# Tuning a nanobody against a death-on-curing family toxin

The target, a death-on-curing family toxin of a type II toxin-antitoxin system from Gammaproteobacteria: MDELSVYYFDVSHAISLHDWIIQETGGLPGIYPDGKGKLESMLEHIKNDVYYPTFEEKLVHLIYSINKLHIFLDGNKRSSLVLANYLLELNGYDYCIKSFLLKWKISLFGLPKVK

The starting binder, a 122-residue nanobody: QVQLQESGGGLVQAGGSLRLSCAVSGSTSDINVMDWYRQAPGKQRELVASLTRSGLEIYADSVKGRFTITRDNAKNTVYLQMNSLKPEDTAVYYCHAKSRRPGYGGSIVDYWGQGTQVTVSS

Folding the sequences together gives this model.
Amino acid sequence: MDELSVYYFDVSHAISLHDWIIQETGGLPGIYPDGKGKLESMLEHIKNDVYYPTFEEKLVHLIYSINKLHIFLDGNKRSSLVLANYLLELNGYDYCIKSFLLKWKISLFGLPKVK
Amino acid sequence: QVQLQESGGGLVQAGGSLRLSCAVSGSTSDINVMDWYRQAPGKQRELVASLTRSGLEIYADSVKGRFTITRDNAKNTVYLQMNSLKPEDTAVYYCHAKSRRPGYGGSIVDYWGQGTQVTVSS
């Protein structure tokens, strides 16, 4: 068997994590009126193995899409990295949020643009 | 293997507090996520709170600001502190663990406790 077995989070988990990020690090809470639908559609889209055949491709697209789509009122870059960390942990990878936050402060200017 | 045992449920008046405990035994080093779920009669089981190995905290909207998930690694116990309880919080509460089998790329396994009843009287 060669199928990619990935555990995903849903839109409600993503919004809860954004709220937690804002509470812990500051900024404006909340999501734009069309942000929930955009986020839900993106989360369904990354499940498609034809477009995103590897876990890494799914992870990279998650990060870029949250930044490109302007889902939240504030904290989209922070949220993209924390949500990426959450996806990693759901799938058994050992990453910690401190490493993601450090990389976020150092490398966010290098994030590729979504095509 | 992982075993989960909930305790601390009971009857409490609205506005009161309870602390649920989930004792975790077995292969605890492979646990990536610990959760509390709840199920009220006639409703679907819903996520209440989640705590990842790296310390990310996730809460259902209905409990934000009132419930806190914590872990005591020395005791291998996960807690749910429930404050400002409402009748709507009445449910069976389940501890849940998501664990990766040894080896990279191994399957993710779900473990469930038997549940503990929380009843909030008005």

All structures and binding effects here are computed predictions, not experimental results. Numbering is sequential along each chain rather than by an antibody scheme.

## The site

The binder's CDR2 loop lies against target helices, with Leu56 and Ile58 covering a largely nonpolar patch formed by the target's His13, Leu17, Trp20, Val82 and Tyr86. Binder residues 52 to 54 hydrogen-bond to target Glu89, while CDR1 and CDR3 meet the target around Leu90, Asn91 and Gly92.

Each candidate is built from, and compared with, the parent sequence, meaning the best design so far.

## Pro102→Ala

Checked in silico, Pro102→Ala looks like an upgrade and is carried forward. Neither residue at this CDR3 position touches the target steadily. Elsewhere, binder Asn32 gains hydrogen bonds to the backbone of target Glu89 and Tyr93, and binder Arg100 forms a salt bridge with target Asp94. Removing proline's ring may let the loop settle differently.

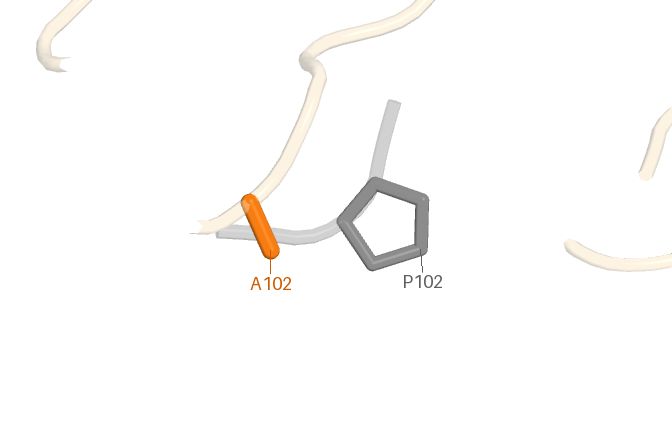
Pro102→Ala, old side chain in gray and new in orange; target residues, blue in other close-ups, are too distant to appear. In every panel, a dashed line is a polar contact in that particular model; some don't hold up in repeat predictions, and the text doesn't count them.

## Leu56→Ile

In the model, Leu56→Ile renders the binder far less sticky, so the parent sequence stays. This CDR2 leucine rests against target Trp20, Val82 and Tyr86, whereas the candidate cannot be placed reliably. Isoleucine branches nearer the backbone, which may fit poorly in the loop's present setting.

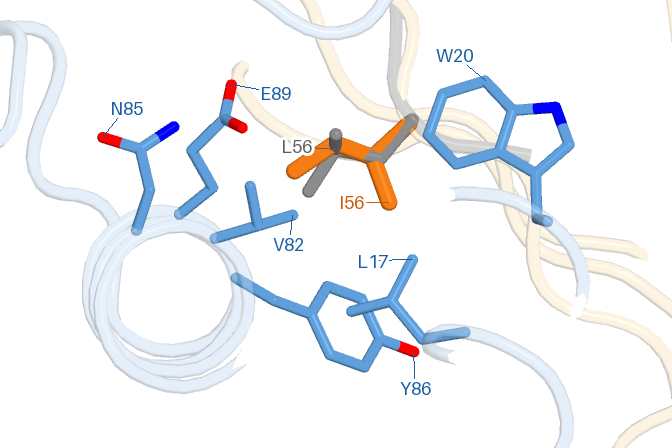
Leu56→Ile beside target Trp20, Val82 and Tyr86.

## Glu57→Gln + Ile108→Ala

With Glu57→Gln + Ile108→Ala, predicted binding falls sharply, and neither is kept. Binder Glu57 in CDR2 only grazes target Leu17 and Trp20, while Ile108 in CDR3 lies against target Tyr7, Leu90, Asn91 and Gly92. Alanine would plausibly lose much of that packing, but no dependable complex emerges, and the substitutions cannot be judged separately.

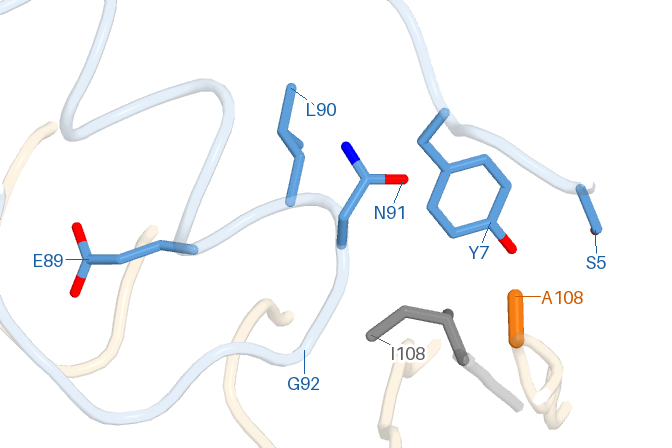
Ile108→Ala near target Tyr7, Leu90, Asn91 and Gly92.

## Glu57→Gln + Ile58→Tyr + Gly103→Tyr

As for Glu57→Gln + Ile58→Tyr + Gly103→Tyr, the candidate is expected to bind far more loosely and is dropped. It removes a CDR2 charge, enlarges the residue touching target His13, Leu17 and Tyr86, and replaces a flexible CDR3 glycine that lacks lasting contacts. Its placement is too uncertain to reveal which change matters.

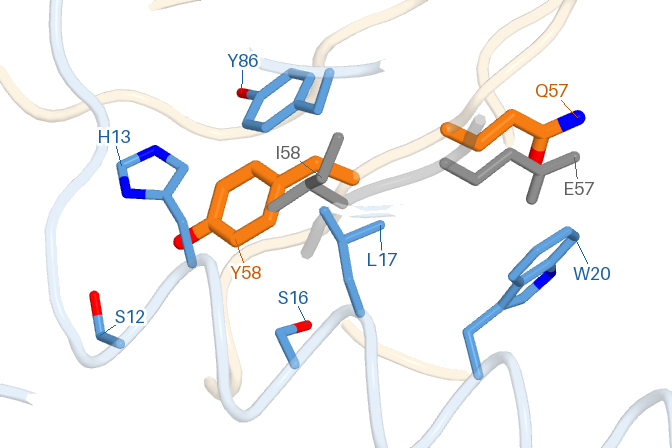
Glu57→Gln + Ile58→Tyr with target His13, Leu17, Trp20 and Tyr86.

## Thr52→Tyr + Gly55→Ala + Tyr59→Thr

We can call Thr52→Tyr + Gly55→Ala + Tyr59→Thr a heavy loser for predicted binding, and the parent sequence stands. In CDR2, Thr52 touches target Tyr86 and hydrogen-bonds to Glu89, Gly55 brushes target Trp20, and the Tyr59 backbone bonds to target Ser16. A bulky ring at 52 could crowd this spot, though without a credible pose that remains a guess.

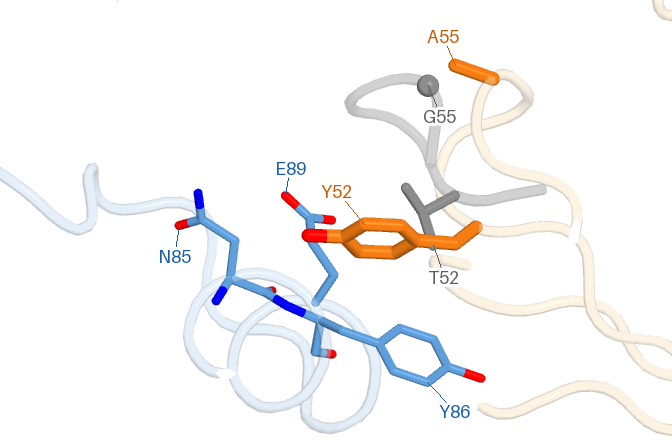
Thr52→Tyr + Gly55→Ala near target Asn85, Tyr86 and Glu89.

## Ser54→His + Tyr59→Asn + Ile108→Val

Tested computationally, Ser54→His + Tyr59→Asn + Ile108→Val looks like a large downgrade and is discarded. The small Ser54 of CDR2 hydrogen-bonds to target Asn85 and Glu89, a geometry histidine may not reproduce. Valine shortens a CDR3 packing residue, while binder position 59 bonds through its backbone. No trustworthy complex is available to separate these effects.

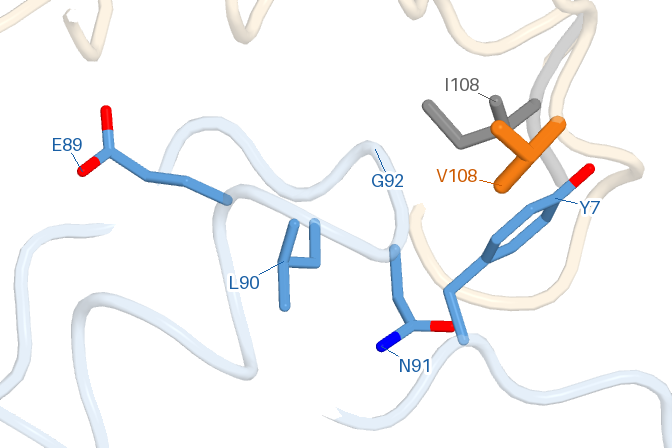
Ile108→Val laid onto the parent's pose, near target Tyr7, Leu90 and Asn91.

## Val33→Ile + Ile58→Tyr + Gly103→Tyr

As modelled, Val33→Ile + Ile58→Tyr + Gly103→Tyr makes the binder stickier, and all three join the parent sequence. The longer Ile33 in CDR1 reaches target Glu89 as well as Leu90. Binder Tyr58 keeps target His13 but trades Leu17 and Tyr86 for Ser16, and binder Tyr103 finds no regular partner. Among other shifts, binder Glu57 settles against target Trp20 and binder Arg101 against target Leu4.

The same tyrosines fare badly alongside Glu57→Gln, suggesting that Ile33 helps, Gln57 hurts, or both.

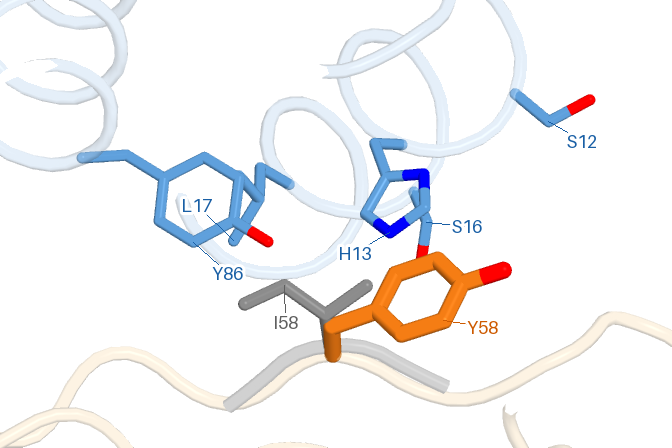
Ile58→Tyr among target His13, Ser16, Leu17 and Tyr86.

## Lys98→Tyr

Lys98→Tyr sends computed binding far below that of the parent sequence and is rejected. This CDR3 lysine leans on target Leu90. A rigid ring may not suit the space a flexible chain occupies, although the candidate has no well-defined pose to confirm it.

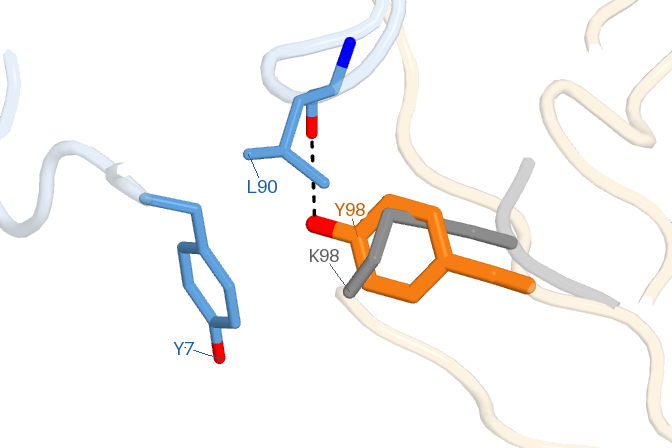
Lys98→Tyr beside target Tyr7 and Leu90.

## Arg101→Asn

Turning to Arg101→Asn, the binder is predicted to hold on much more loosely, so arginine stays. From CDR3 it lies along target Leu4, Asn91, Gly92 and Tyr93 and hydrogen-bonds to the target backbone at Ser5, Asn91 and Gly92. Asparagine is probably too short to span this network, and no convincing complex is found.

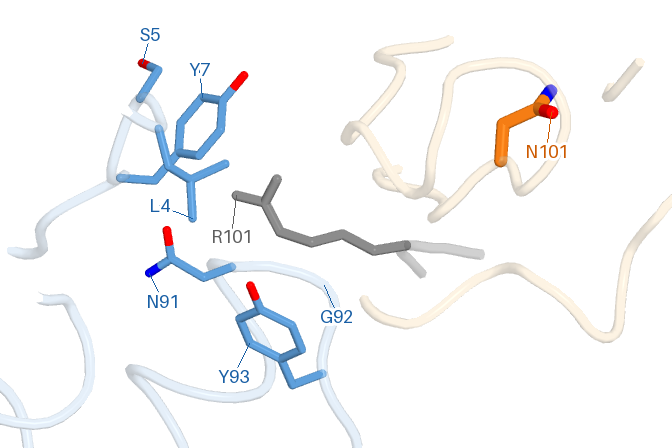
Arg101→Asn laid onto the parent's pose, with target Leu4, Ser5, Asn91 and Tyr93.

## Arg101→Asn + Val109→Tyr

Arg101→Asn + Val109→Tyr counts as a major loser for modelled binding and is set aside. Binder Val109 in CDR3 makes no persistent contact, and a tyrosine there apparently cannot make up for the missing arginine. The binding mode is again unresolved.

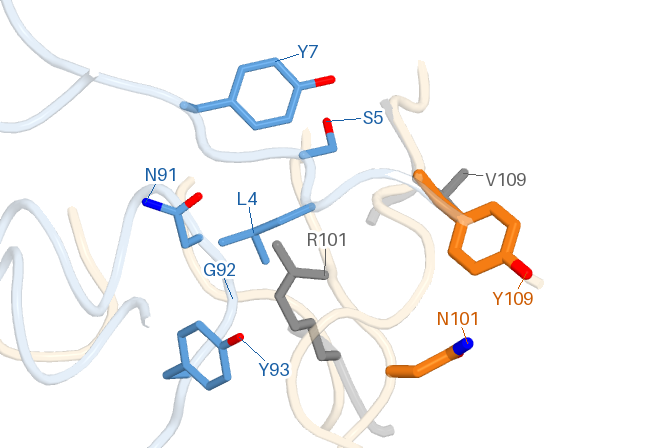
Arg101→Asn + Val109→Tyr with target Leu4, Ser5, Tyr7 and Asn91.

## Leu56→Ile + Glu57→Gln + Arg101→Asn

In silico, Leu56→Ile + Glu57→Gln + Arg101→Asn looks like a downgrade, leaving the parent sequence unchanged. Binder Ile56 keeps leucine's partners and adds target Asn85, and Gln57 still meets target Trp20. Binder Asn101, however, retains none of arginine's contacts, and nearby Tyr104 lets go of target Glu56. Given its result alone, Arg101→Asn is the likeliest cause.

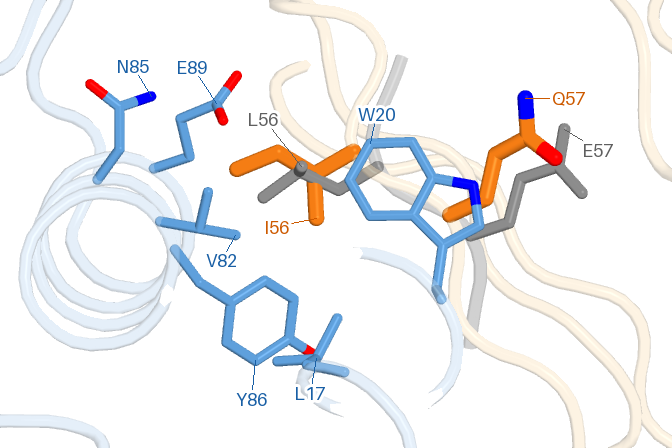
Leu56→Ile + Glu57→Gln near target Trp20, Val82, Asn85 and Tyr86.

## Leu56→Ile + Lys98→Tyr

In the prediction, Leu56→Ile + Lys98→Tyr leaves the binder much less sticky, and the pair is dropped. Binder Ile56 adds target Asn85, and Tyr98 hydrogen-bonds to the backbone of target Leu90. Yet the whole binder shifts, and its Asn32 loses hold of target Glu89, Gly92 and Tyr93. Local gains can apparently cost more elsewhere.

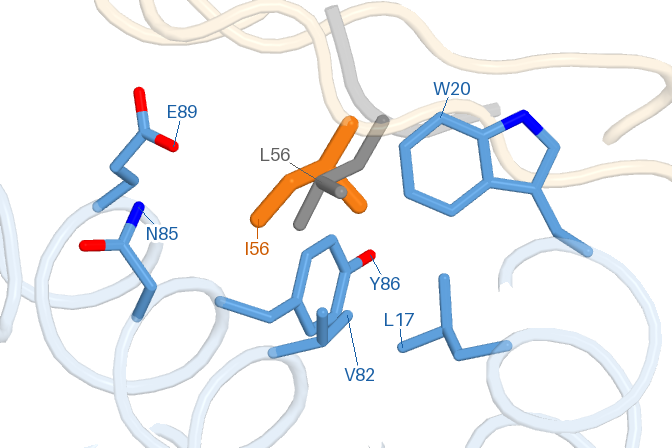
Leu56→Ile with target Trp20, Asn85, Tyr86 and Glu89.

## Ile108→Pro

With Ile108→Pro, predicted binding is down against the parent sequence, so isoleucine remains. Proline still touches target Tyr7 and Asn91 but misses Gly92, and binder Tyr104 loses packing with target Glu56 and Trp104. The constrained backbone may disturb the rest of CDR3.

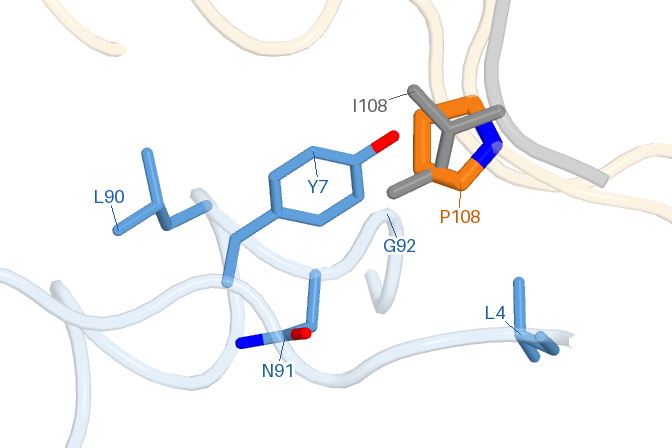
Ile108→Pro near target Tyr7, Asn91 and Gly92.

## Leu56→Ile

Returning to Leu56→Ile alone, the candidate is computed to bind more tightly and becomes the parent sequence. Isoleucine keeps target Trp20, Val82 and Tyr86 and adds Asn85, while binder Lys64 gains a hydrogen bond to target Ser16.

The same substitution fares very badly before Ile33, Tyr58 and Tyr103 enter the binder, so its fit seems to depend on its surroundings. This result also points to its companion substitutions as the trouble in the two combinations above.

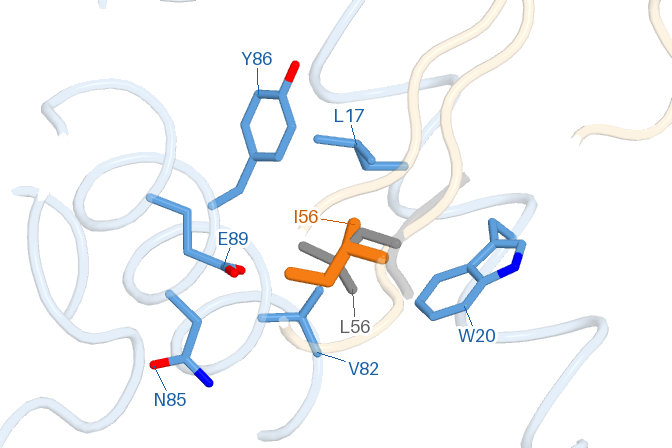
Leu56→Ile among target Trp20, Val82, Asn85 and Tyr86.

## Ile108→Pro

On the updated parent sequence, we can call Ile108→Pro a loser for predicted binding, and it is not kept. Both residues touch target Tyr7 and Asn91, but binder Arg101 loses its hydrogen bond to target Ser5, and binder Tyr104 its bond to target Glu56 and packing with Tyr93. Again the cost seems to spread through the loop.

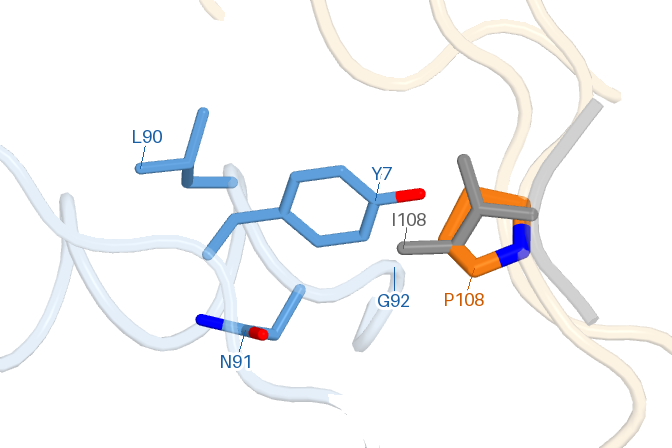
Ile108→Pro beside target Tyr7, Leu90 and Asn91.

## Glu57→Ile + Tyr58→Leu

Checked by computation, Glu57→Ile + Tyr58→Leu looks like an upgrade, and both are carried forward. Binder Ile57 offers target Trp20 a nonpolar neighbor in place of a charged one. Binder Leu58 keeps target His13, gives up Ser16 and recovers Leu17 and Tyr86, while binder Ser50 gains a hydrogen bond to that tyrosine. Aliphatic side chains plausibly suit this patch, though neither substitution is tested alone.

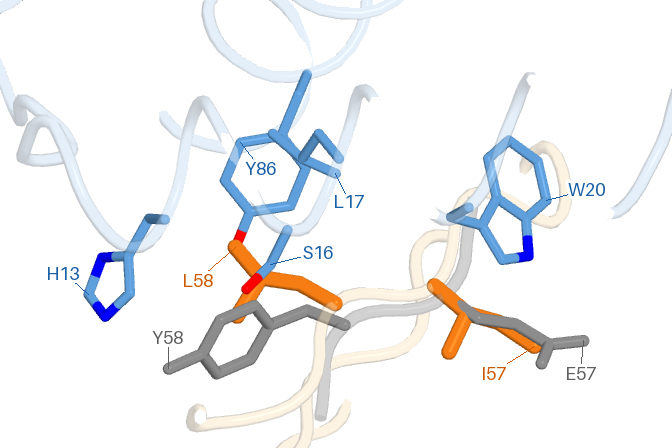
Glu57→Ile + Tyr58→Leu with target His13, Leu17, Trp20 and Tyr86.

## Tyr103→Ile

In the model, Tyr103→Ile leaves the binder about as sticky as before, and the parent sequence is retained. Either CDR3 side chain merely skims target Trp104, which may explain the indifference.

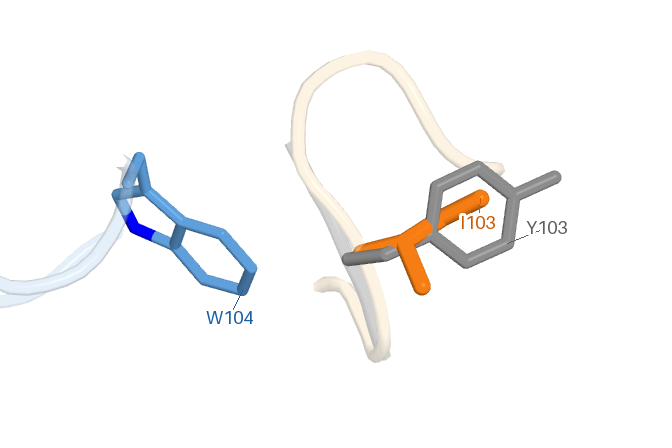
Tyr103→Ile near target Trp104.

## The resulting design

The best design is the Glu57→Ile + Tyr58→Leu candidate: QVQLQESGGGLVQAGGSLRLSCAVSGSTSDINIMDWYRQAPGKQRELVASLTRSGIILYADSVKGRFTITRDNAKNTVYLQMNSLKPEDTAVYYCHAKSRRAYYGGSIVDYWGQGTQVTVSS

Relative to the start, it carries Val33→Ile + Leu56→Ile + Glu57→Ile + Ile58→Leu + Pro102→Ala + Gly103→Tyr. It is predicted to bind far better, with a confidently modelled interface.

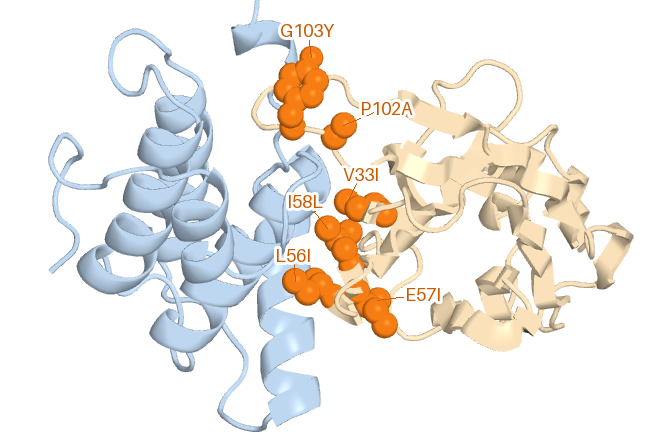
The final complex, target in pale blue and binder in pale orange, with side chains that differ from the start as orange spheres.

## What this target wants

The predictions favor aliphatic side chains at binder positions 56 to 58, covering target Leu17, Trp20, Val82 and Tyr86, with the choice of leucine or isoleucine at 56 depending on context. The favored design retains small hydroxyl residues at 52 and 54 to bond with target Glu89, Asn32 to bond with the target backbone, and a nonpolar residue at 33 against target Leu90.

In CDR3, the predictions favor flexible Lys98 by target Leu90, long Arg101 to reach the target backbone, and Ile108 against target Tyr7 and Asn91. Binder Tyr104, never substituted, adds packing and a hydrogen bond. Alanine is preferred to proline at 102, while 103 accepts tyrosine or isoleucine.

They argue against tyrosine at binder position 98, asparagine at 101 and proline at 108. Bulky residues at 52 or 54, glutamine at 57 and alanine or valine at 108 are also suspect, though these appear only in combinations.